A minibinder against a DUF86 domain-containing protein

The target was a DUF86 domain-containing protein from Eubacteriales.

Target sequence: MPRIEDSERDINIISHILDYCRDIETTHAEFSRSKEKFFLTRTYQNAVGMCVLQIGELVKHLSPAFTKAHPSIDWRSAARARDIYAHHYGRMDFEIAWETATTVIDELTAFCEEYLS

Starting binder sequence: DDDDDDDDDDEEEKDRLFDRAQALALPALRKARERRAKKGNGSDASAAKILKLLLFLFDLFAFFFENGGDDDDFDDFEAFVRALL

Backbone model:
Amino acid sequence: MPRIEDSERDINIISHILDYCRDIETTHAEFSRSKEKFFLTRTYQNAVGMCVLQIGELVKHLSPAFTKAHPSIDWRSAARARDIYAHHYGRMDFEIAWETATTVIDELTAFCEEYLS
Amino acid sequence: DDDDDDDDDDEEEKDRLFDRAQALALPALRKARERRAKKGNGSDASAAKILKLLLFLFDLFAFFFENGGDDDDFDDFEAFVRALL
């Protein structure tokens, strides 16, 4: 299996991860990036939650070579967020969900933008 | 083994550990967030602490769901959170 094909696949995955990160940013903009509105608005919570779930699923498909080469992101933990969001999001404290949707996503967005530039 | 062939005891234990882990993490998260806001644009050190806490929390939860986790795994998380406070 050529390594070039894995590299093209990883680039495509990172591009899709960035698309979901940008969907989160668009959702934040719709609600004025308001923590209070996030806490009170189920549609805001659900839109962000689905995006984080999809990001985690995409991370699971990154090649081992890619994740080893880019250790600044904890890819294993990001992939595991998918399972938490699929099964326990309803029990997750909204402060934890908010920090994930802001702090974690901001870092991932910056990584993806730099990688693809 | 497909999905939920476990009895209520296992699921209830996982839910309890999830709730405990969150309760331990929240004060540290609030403190790190206050420190970041006090320093304006958020210091890189405070943002890094928030990220490490969240990622460790997700890793711990996934470990419990995959392996049934025990008190030793929770003790490691508690020690990490204490270091952040």
């Amino acid at each position: 299996m050529p390594r070039i094909e894995d590299s093209e696949r990883d680039i495509n995955i990172i591009s899709h991860i960035l698309d979901y990160c940008r969907d989160i940013e668009t959702t934040h903009a719709e609600f004025s990036r308001s923590k209070e509105k996030f806490f009170l608005t189920r549609t805001y919570q659900n839109a962000v939650g689905m995006c984080v779930l999809q990001i985690g699923e995409l991370v699971k498909h990154l090649s081992p070579a890619f994740t080893k080469a880019h250790p600044s992101i904890d890819w294993r933990s990001a992939a595991r967020a998918r399972d938490i969001y699929a099964h326990h999001y309803g029990r997750m404290d909204f402060e934890i969900a908010w920090e994930t949707a802001t702090t974690v996503i901001d870092e991932l967005t910056a990584f993806c933008e730099e990688y693809l530039s | 083994d497909d999905d939920d062939d476990d009895d209520d005891d296992d699921e209830e234990e996982k839910d309890r550990l999830f709730d405990r882990a969150q309760a331990l993490a929240l004060p540290a998260l609030r403190k790190a967030r206050e420190r970041r806001a006090k320093k304006g644009n958020g210091s890189d050190a405070s943002a890094a602490k928030i990220l490490k806490l969240l990622l460790f929390l997700f890793d711990l939860f996934a470990f419990f769901f995959e392996n049934g986790g025990d008190d030793d795994d929770f003790d490691d998380f508690e020690a990490f959170v204490r270091a952040l406070l």

All structures and binding outcomes described here were predicted by computation, and none was measured.

The first trial made the substitution A47→R in helix 2 of the binder. In silico, the variant's affinity was on par with that of the starting design, which remained the reference. The alanine had only grazed target T103, whereas the arginine formed a salt bridge with target E107, to no evident advantage.

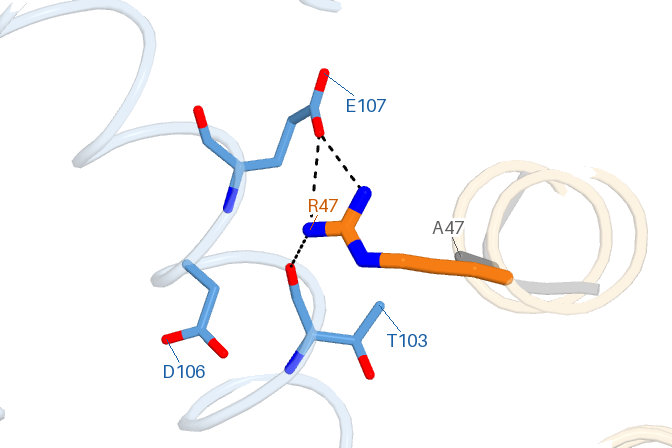
A47→R beside target T103, D106 and E107, with the old side chain in gray, the new one in orange and target residues in blue. Each close-up shows one of several predicted models, with close polar atoms joined by dashes; only those that persist from model to model count as bonds in the text.

With F74→L in place in helix 3, predicted binding rose sharply, and this variant became the reference. Neither side chain made lasting contact with the target. Elsewhere, binder L55 settled against target A78 and gave up a backbone hydrogen bond to target S77. The smaller residue may have altered how the binder's helices fitted together, but the contacts did not establish a cause.

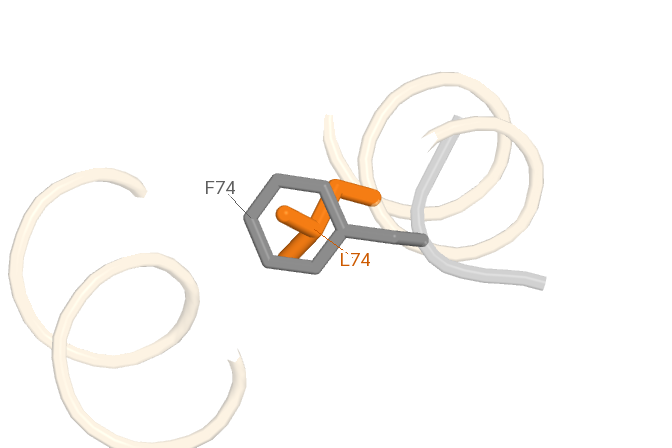
F74→L, with no target residue near enough to be drawn.

Modelled engagement of the target by the L57→F variant, altered in helix 2, waned markedly. Both side chains rested on target I96, but with the ring present, binder F58 lost contact with target M92, and binder L55 with target A78. New contacts with target H88 and S77 did not compensate. The added bulk probably disturbed the neighboring packing.

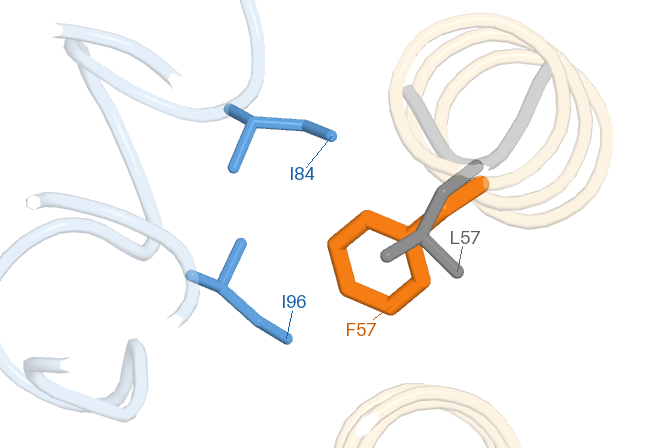
L57→F near target I84 and I96.

A47→R was then evaluated again, now in the binder carrying L74. It was predicted to bind far more weakly than the reference. Arginine again paired with target E107, which the alanine had scarcely reached, while binder L55 left target A78 and regained its bond to target S77. The same substitution thus fared differently in two backgrounds, perhaps because here it undid an arrangement favored by L74.

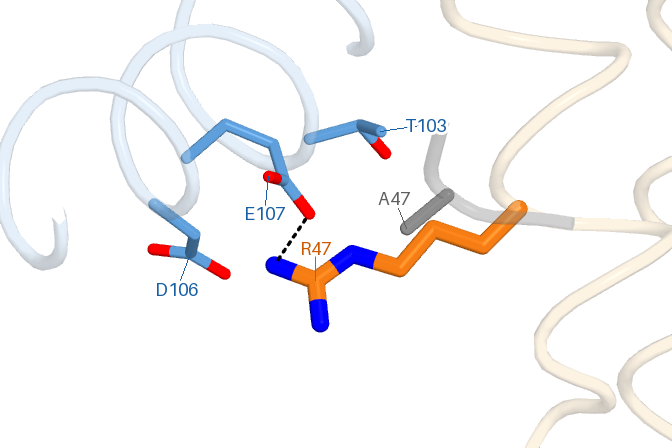
A47→R in the L74 background, near target T103, D106 and E107.

The binder bearing D15→S, in helix 1, was expected to engage the target less tightly than the reference. Aspartate had both lain against target R91 and formed a salt bridge with it. Serine kept only the contact and, being small and polar, probably offered little in exchange for the charge.

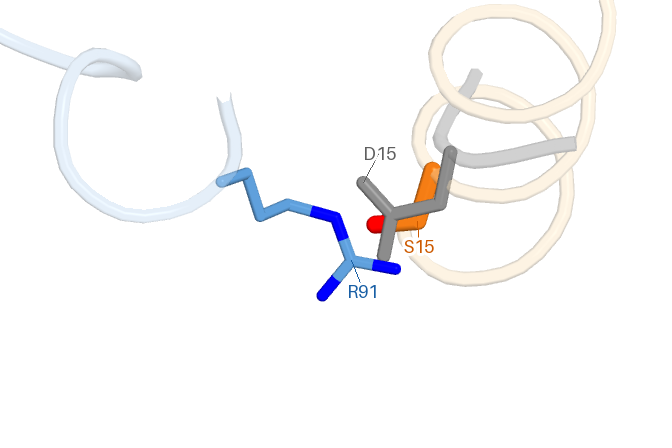
D15→S beside target R91.

For F58→K, in helix 2, computed affinity declined steeply. The phenylalanine had occupied a largely nonpolar patch formed by target A81, I84, Y85, M92 and T100. The variant could not be placed reliably on the target, so its contacts were unknown, but burying a charge among those residues would probably be costly.

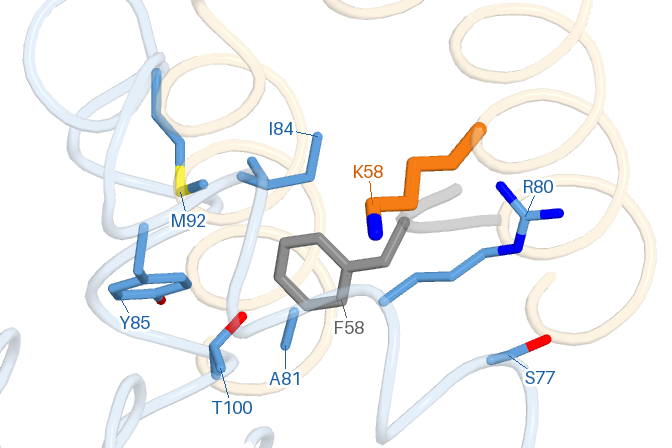
F58→K laid onto the reference pose, among target residues including A81, I84, Y85, M92 and T100.

With D15→P in place, predicted binding fell a long way. Proline still touched target R91 but could not form the salt bridge, and binder L51 lost contact with target E107. Because proline lacks a backbone amide hydrogen, it may also have distorted helix 1.

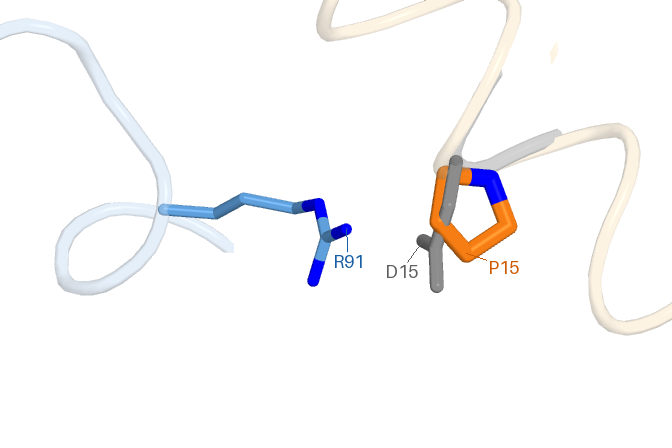
D15→P beside target R91.

Predicted engagement by the F18→D variant, also altered in helix 1, weakened greatly. The ring had lain against target H88, R91 and M92, and without it no dependable binding arrangement emerged. Although a carboxylate might seem suited to a nearby arginine, this site apparently needed a broad nonpolar surface.

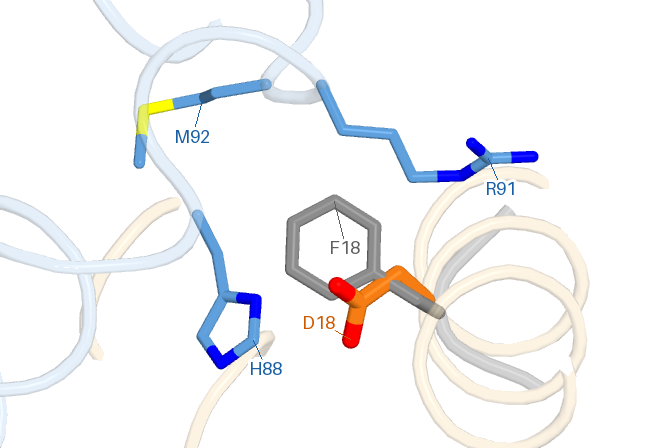
F18→D superimposed on the reference pose, near target H88, R91 and M92.

The next trial evaluated R36→A in helix 1, and this binder was predicted to bind much more weakly than the reference. Arginine had hydrogen-bonded to target T103, whereas alanine made no sustained contact. Despite some new contacts elsewhere, binder L29 also parted from target I96, and binder L55 from target A78. The long side chain may have steadied this end of the interface.

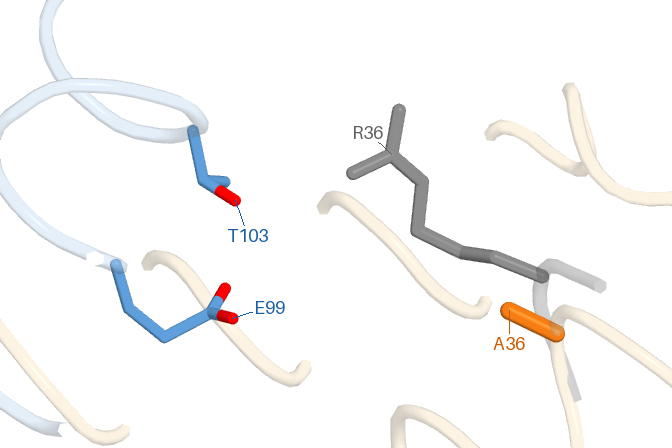
R36→A near target E99 and T103.

The binder bearing A62→Q, in helix 2, engaged the target far less tightly in the model. Both residues lay against target R80, but glutamine added no hydrogen bond, and contacts were lost between binder Q22 and target D93 and between binder L55 and target A78. The space beside target R80 seemed better suited to a small residue.

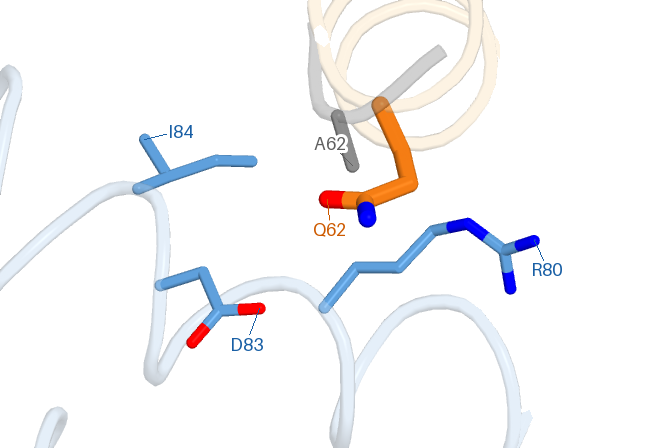
A62→Q near target R80, D83 and I84.

In silico, affinity declined with F65→L, further along helix 2. Phenylalanine had spanned target I84 and H88, while leucine touched only the histidine. Nonpolar character alone was apparently insufficient without the reach of the ring.

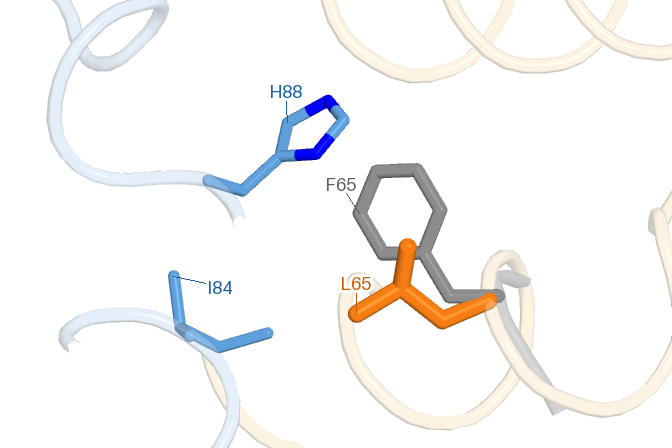
F65→L beside target I84 and H88.

With R33→H in place in helix 1, computed binding dropped substantially. Arginine had formed salt bridges with target E95 and E99, despite lying near the like charge of target K35. The shorter, mostly neutral histidine retained contact and a hydrogen bond with target E99 only. Pairing with the glutamates was probably worth more than relief from the lysine.

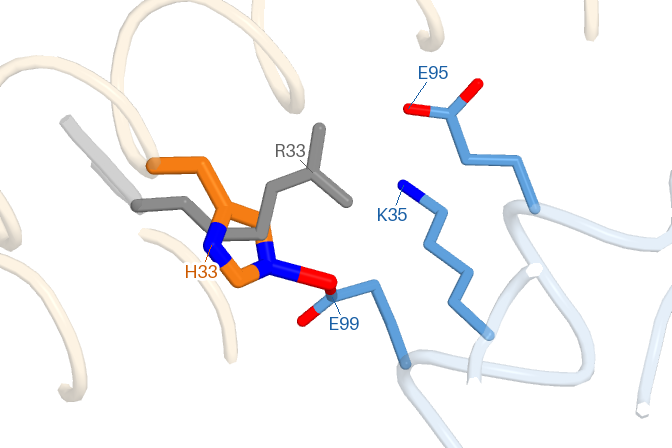
R33→H among target K35, E95 and E99.

Modelled engagement by the D15→L variant intensified, and it became the reference, carrying both L15 and L74. Leucine gave up the salt bridge but stayed against target R91. Binder L55 regained its backbone hydrogen bond to target S77, while binder Q22 lost one to the backbone of target R91. The charge at position 15 was therefore dispensable. Leucine may have succeeded where serine and proline had not because it both favors a helix and can cover the hydrocarbon stem of an arginine.

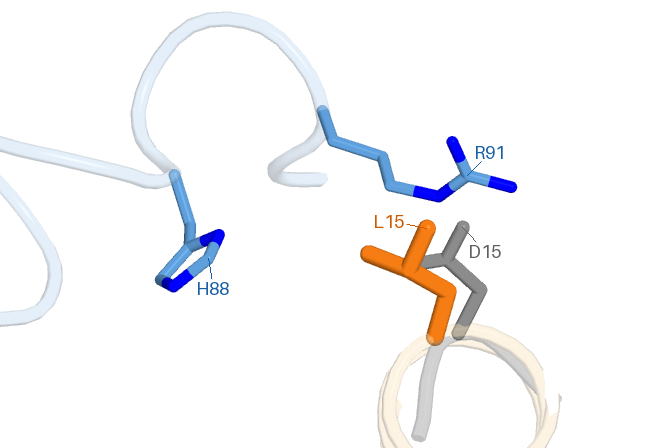
D15→L near target H88 and R91.

Q22→M, in helix 1, was evaluated next and was predicted to bind far more weakly than the new reference. Glutamine had nestled against target M92 and I96 while hydrogen-bonding to the backbone of target D93. The variant yielded no trustworthy model of the complex. Methionine is similar in size but lacks the amide, which suggested that the hydrogen bond helped to position the binder.

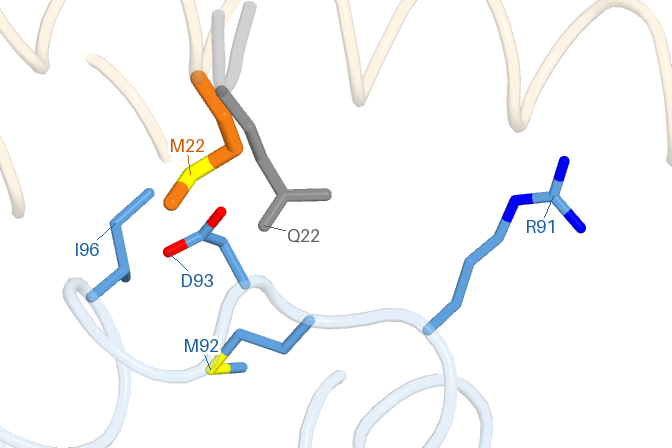
Q22→M laid onto the reference pose, near target R91, M92, D93 and I96.

The binder bearing D44→A, in helix 2, was expected to engage the target about as tightly as the reference, and the substitution was not retained. Neither residue made persistent contact with the target, and the loss of a contact between binder L26 and target E95 had little apparent consequence.

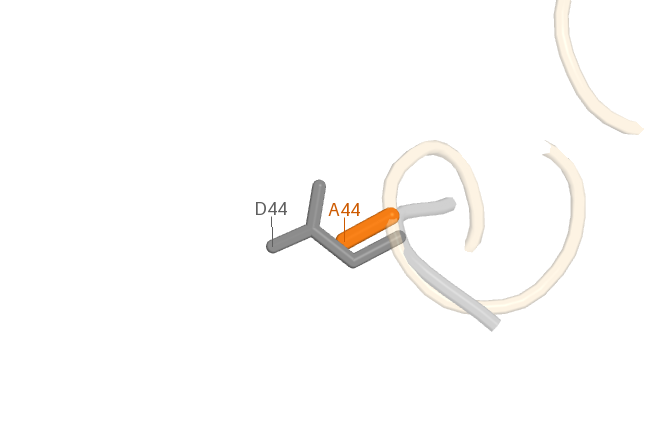
D44→A, with no target residue close enough to be shown.

The computed affinity of the F58→Y variant fell below that of the reference. Tyrosine stayed against target A81 and T100 and hydrogen-bonded to the threonine, but lost phenylalanine's contacts with target I84, Y85 and M92. Accommodating the hydroxyl probably drew the ring away from its nonpolar partners.

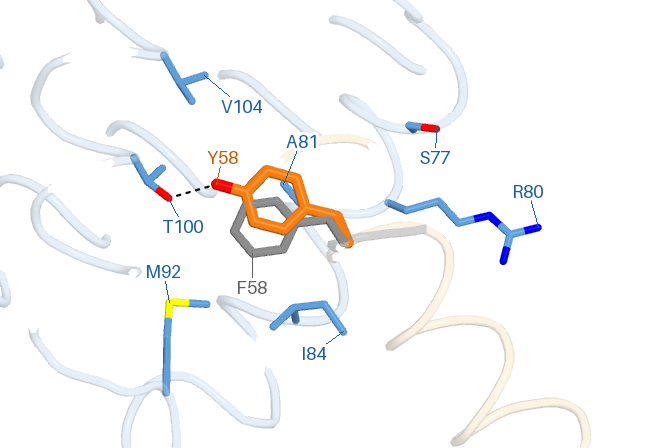
F58→Y among target residues including A81, I84, M92 and T100.

With R30→Y in place in helix 1, predicted binding decreased. Tyrosine lay against target E95, where arginine had formed a salt bridge. This acidic part of the target appeared to prefer an opposite charge to an aromatic surface.

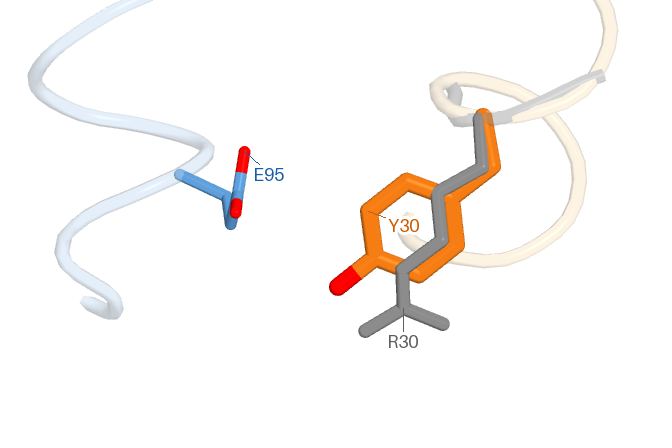
R30→Y beside target E95.

Engagement by the F58→I variant waned severely in the model. Isoleucine preserved the contacts with target A81 and I84 but not those with Y85, M92 and T100, and binder L55 again left target A78. Together with lysine and tyrosine, it suggested that this site required both the size and the wholly nonpolar ring of phenylalanine.

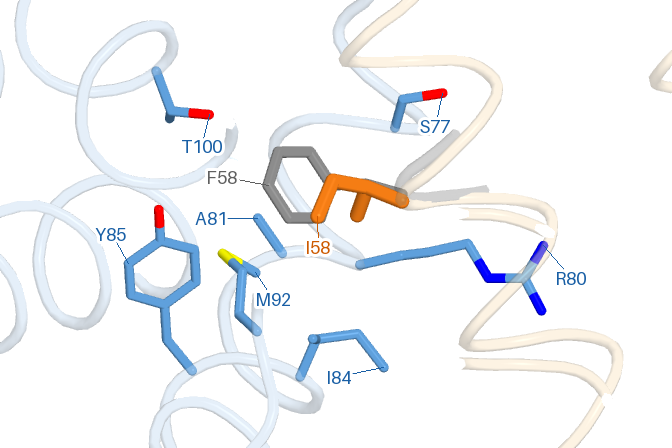
F58→I among target residues including A81, I84, Y85, M92 and T100.

E66→H was evaluated in helix 2. This binder was predicted to bind about as strongly as the reference, which was kept. Glutamate had formed a salt bridge with target R80 but also sat near the like charge of target D83, and histidine made no stable contact. The lost attraction and the relieved repulsion may have roughly cancelled.

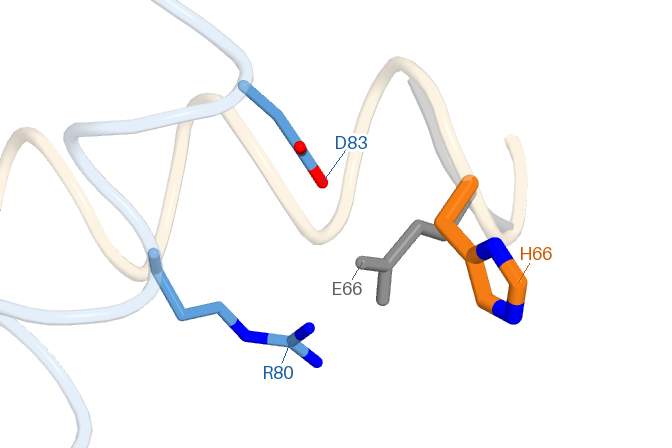
E66→H near target R80 and D83.

The best design overall carried F74→L and D15→L. It was predicted to bind far better than the starting design, and its interface was modelled with confidence.

Final binder sequence: DDDDDDDDDDEEEKLRLFDRAQALALPALRKARERRAKKGNGSDASAAKILKLLLFLFDLFAFFFENGGDDDDLDDFEAFVRALL

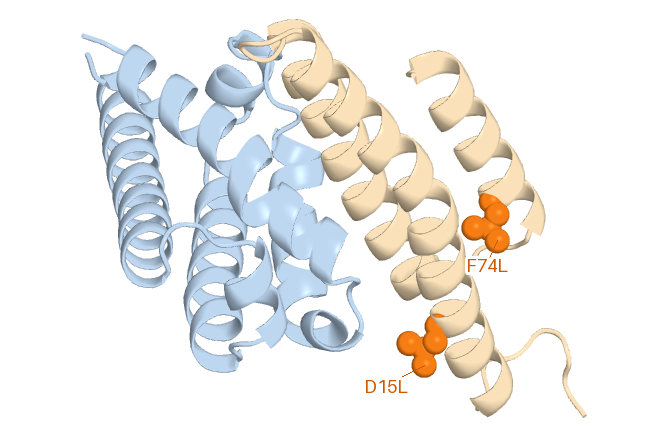
The final complex, with the target in pale blue, the binder in pale orange and the substituted side chains as orange spheres.

For this target, the predictions favored a closely fitted nonpolar center bordered by polar anchors. Binder F58 covered target A81, I84, Y85, M92 and T100, binder F18 lay on target H88, R91 and M92, and binder F65 spanned target I84 and H88. Each fared best as phenylalanine among the residues tried. Beside them, the models preferred leucine at binder position 57 against target I96, a small residue at 62 against target R80, and leucine at 15 against target R91. Leucine was also favored at 74, away from the interface, for reasons that remained unclear.

The favored polar anchors were binder Q22, bonded to the backbone of target D93, binder R30 and R33, paired with the acidic patch of target E95 and E99, and binder R36, bonded to target T103. Binder positions 44 and 66 tolerated the substitutions tried. The predictions argued against removing those anchors, placing charges or a hydroxyl in the nonpolar center, shrinking the aromatic residues, enlarging positions 57 and 62, or putting proline at 15. They also gave no reason to add a salt bridge from position 47 to target E107, which was neutral in one background and harmful in the other.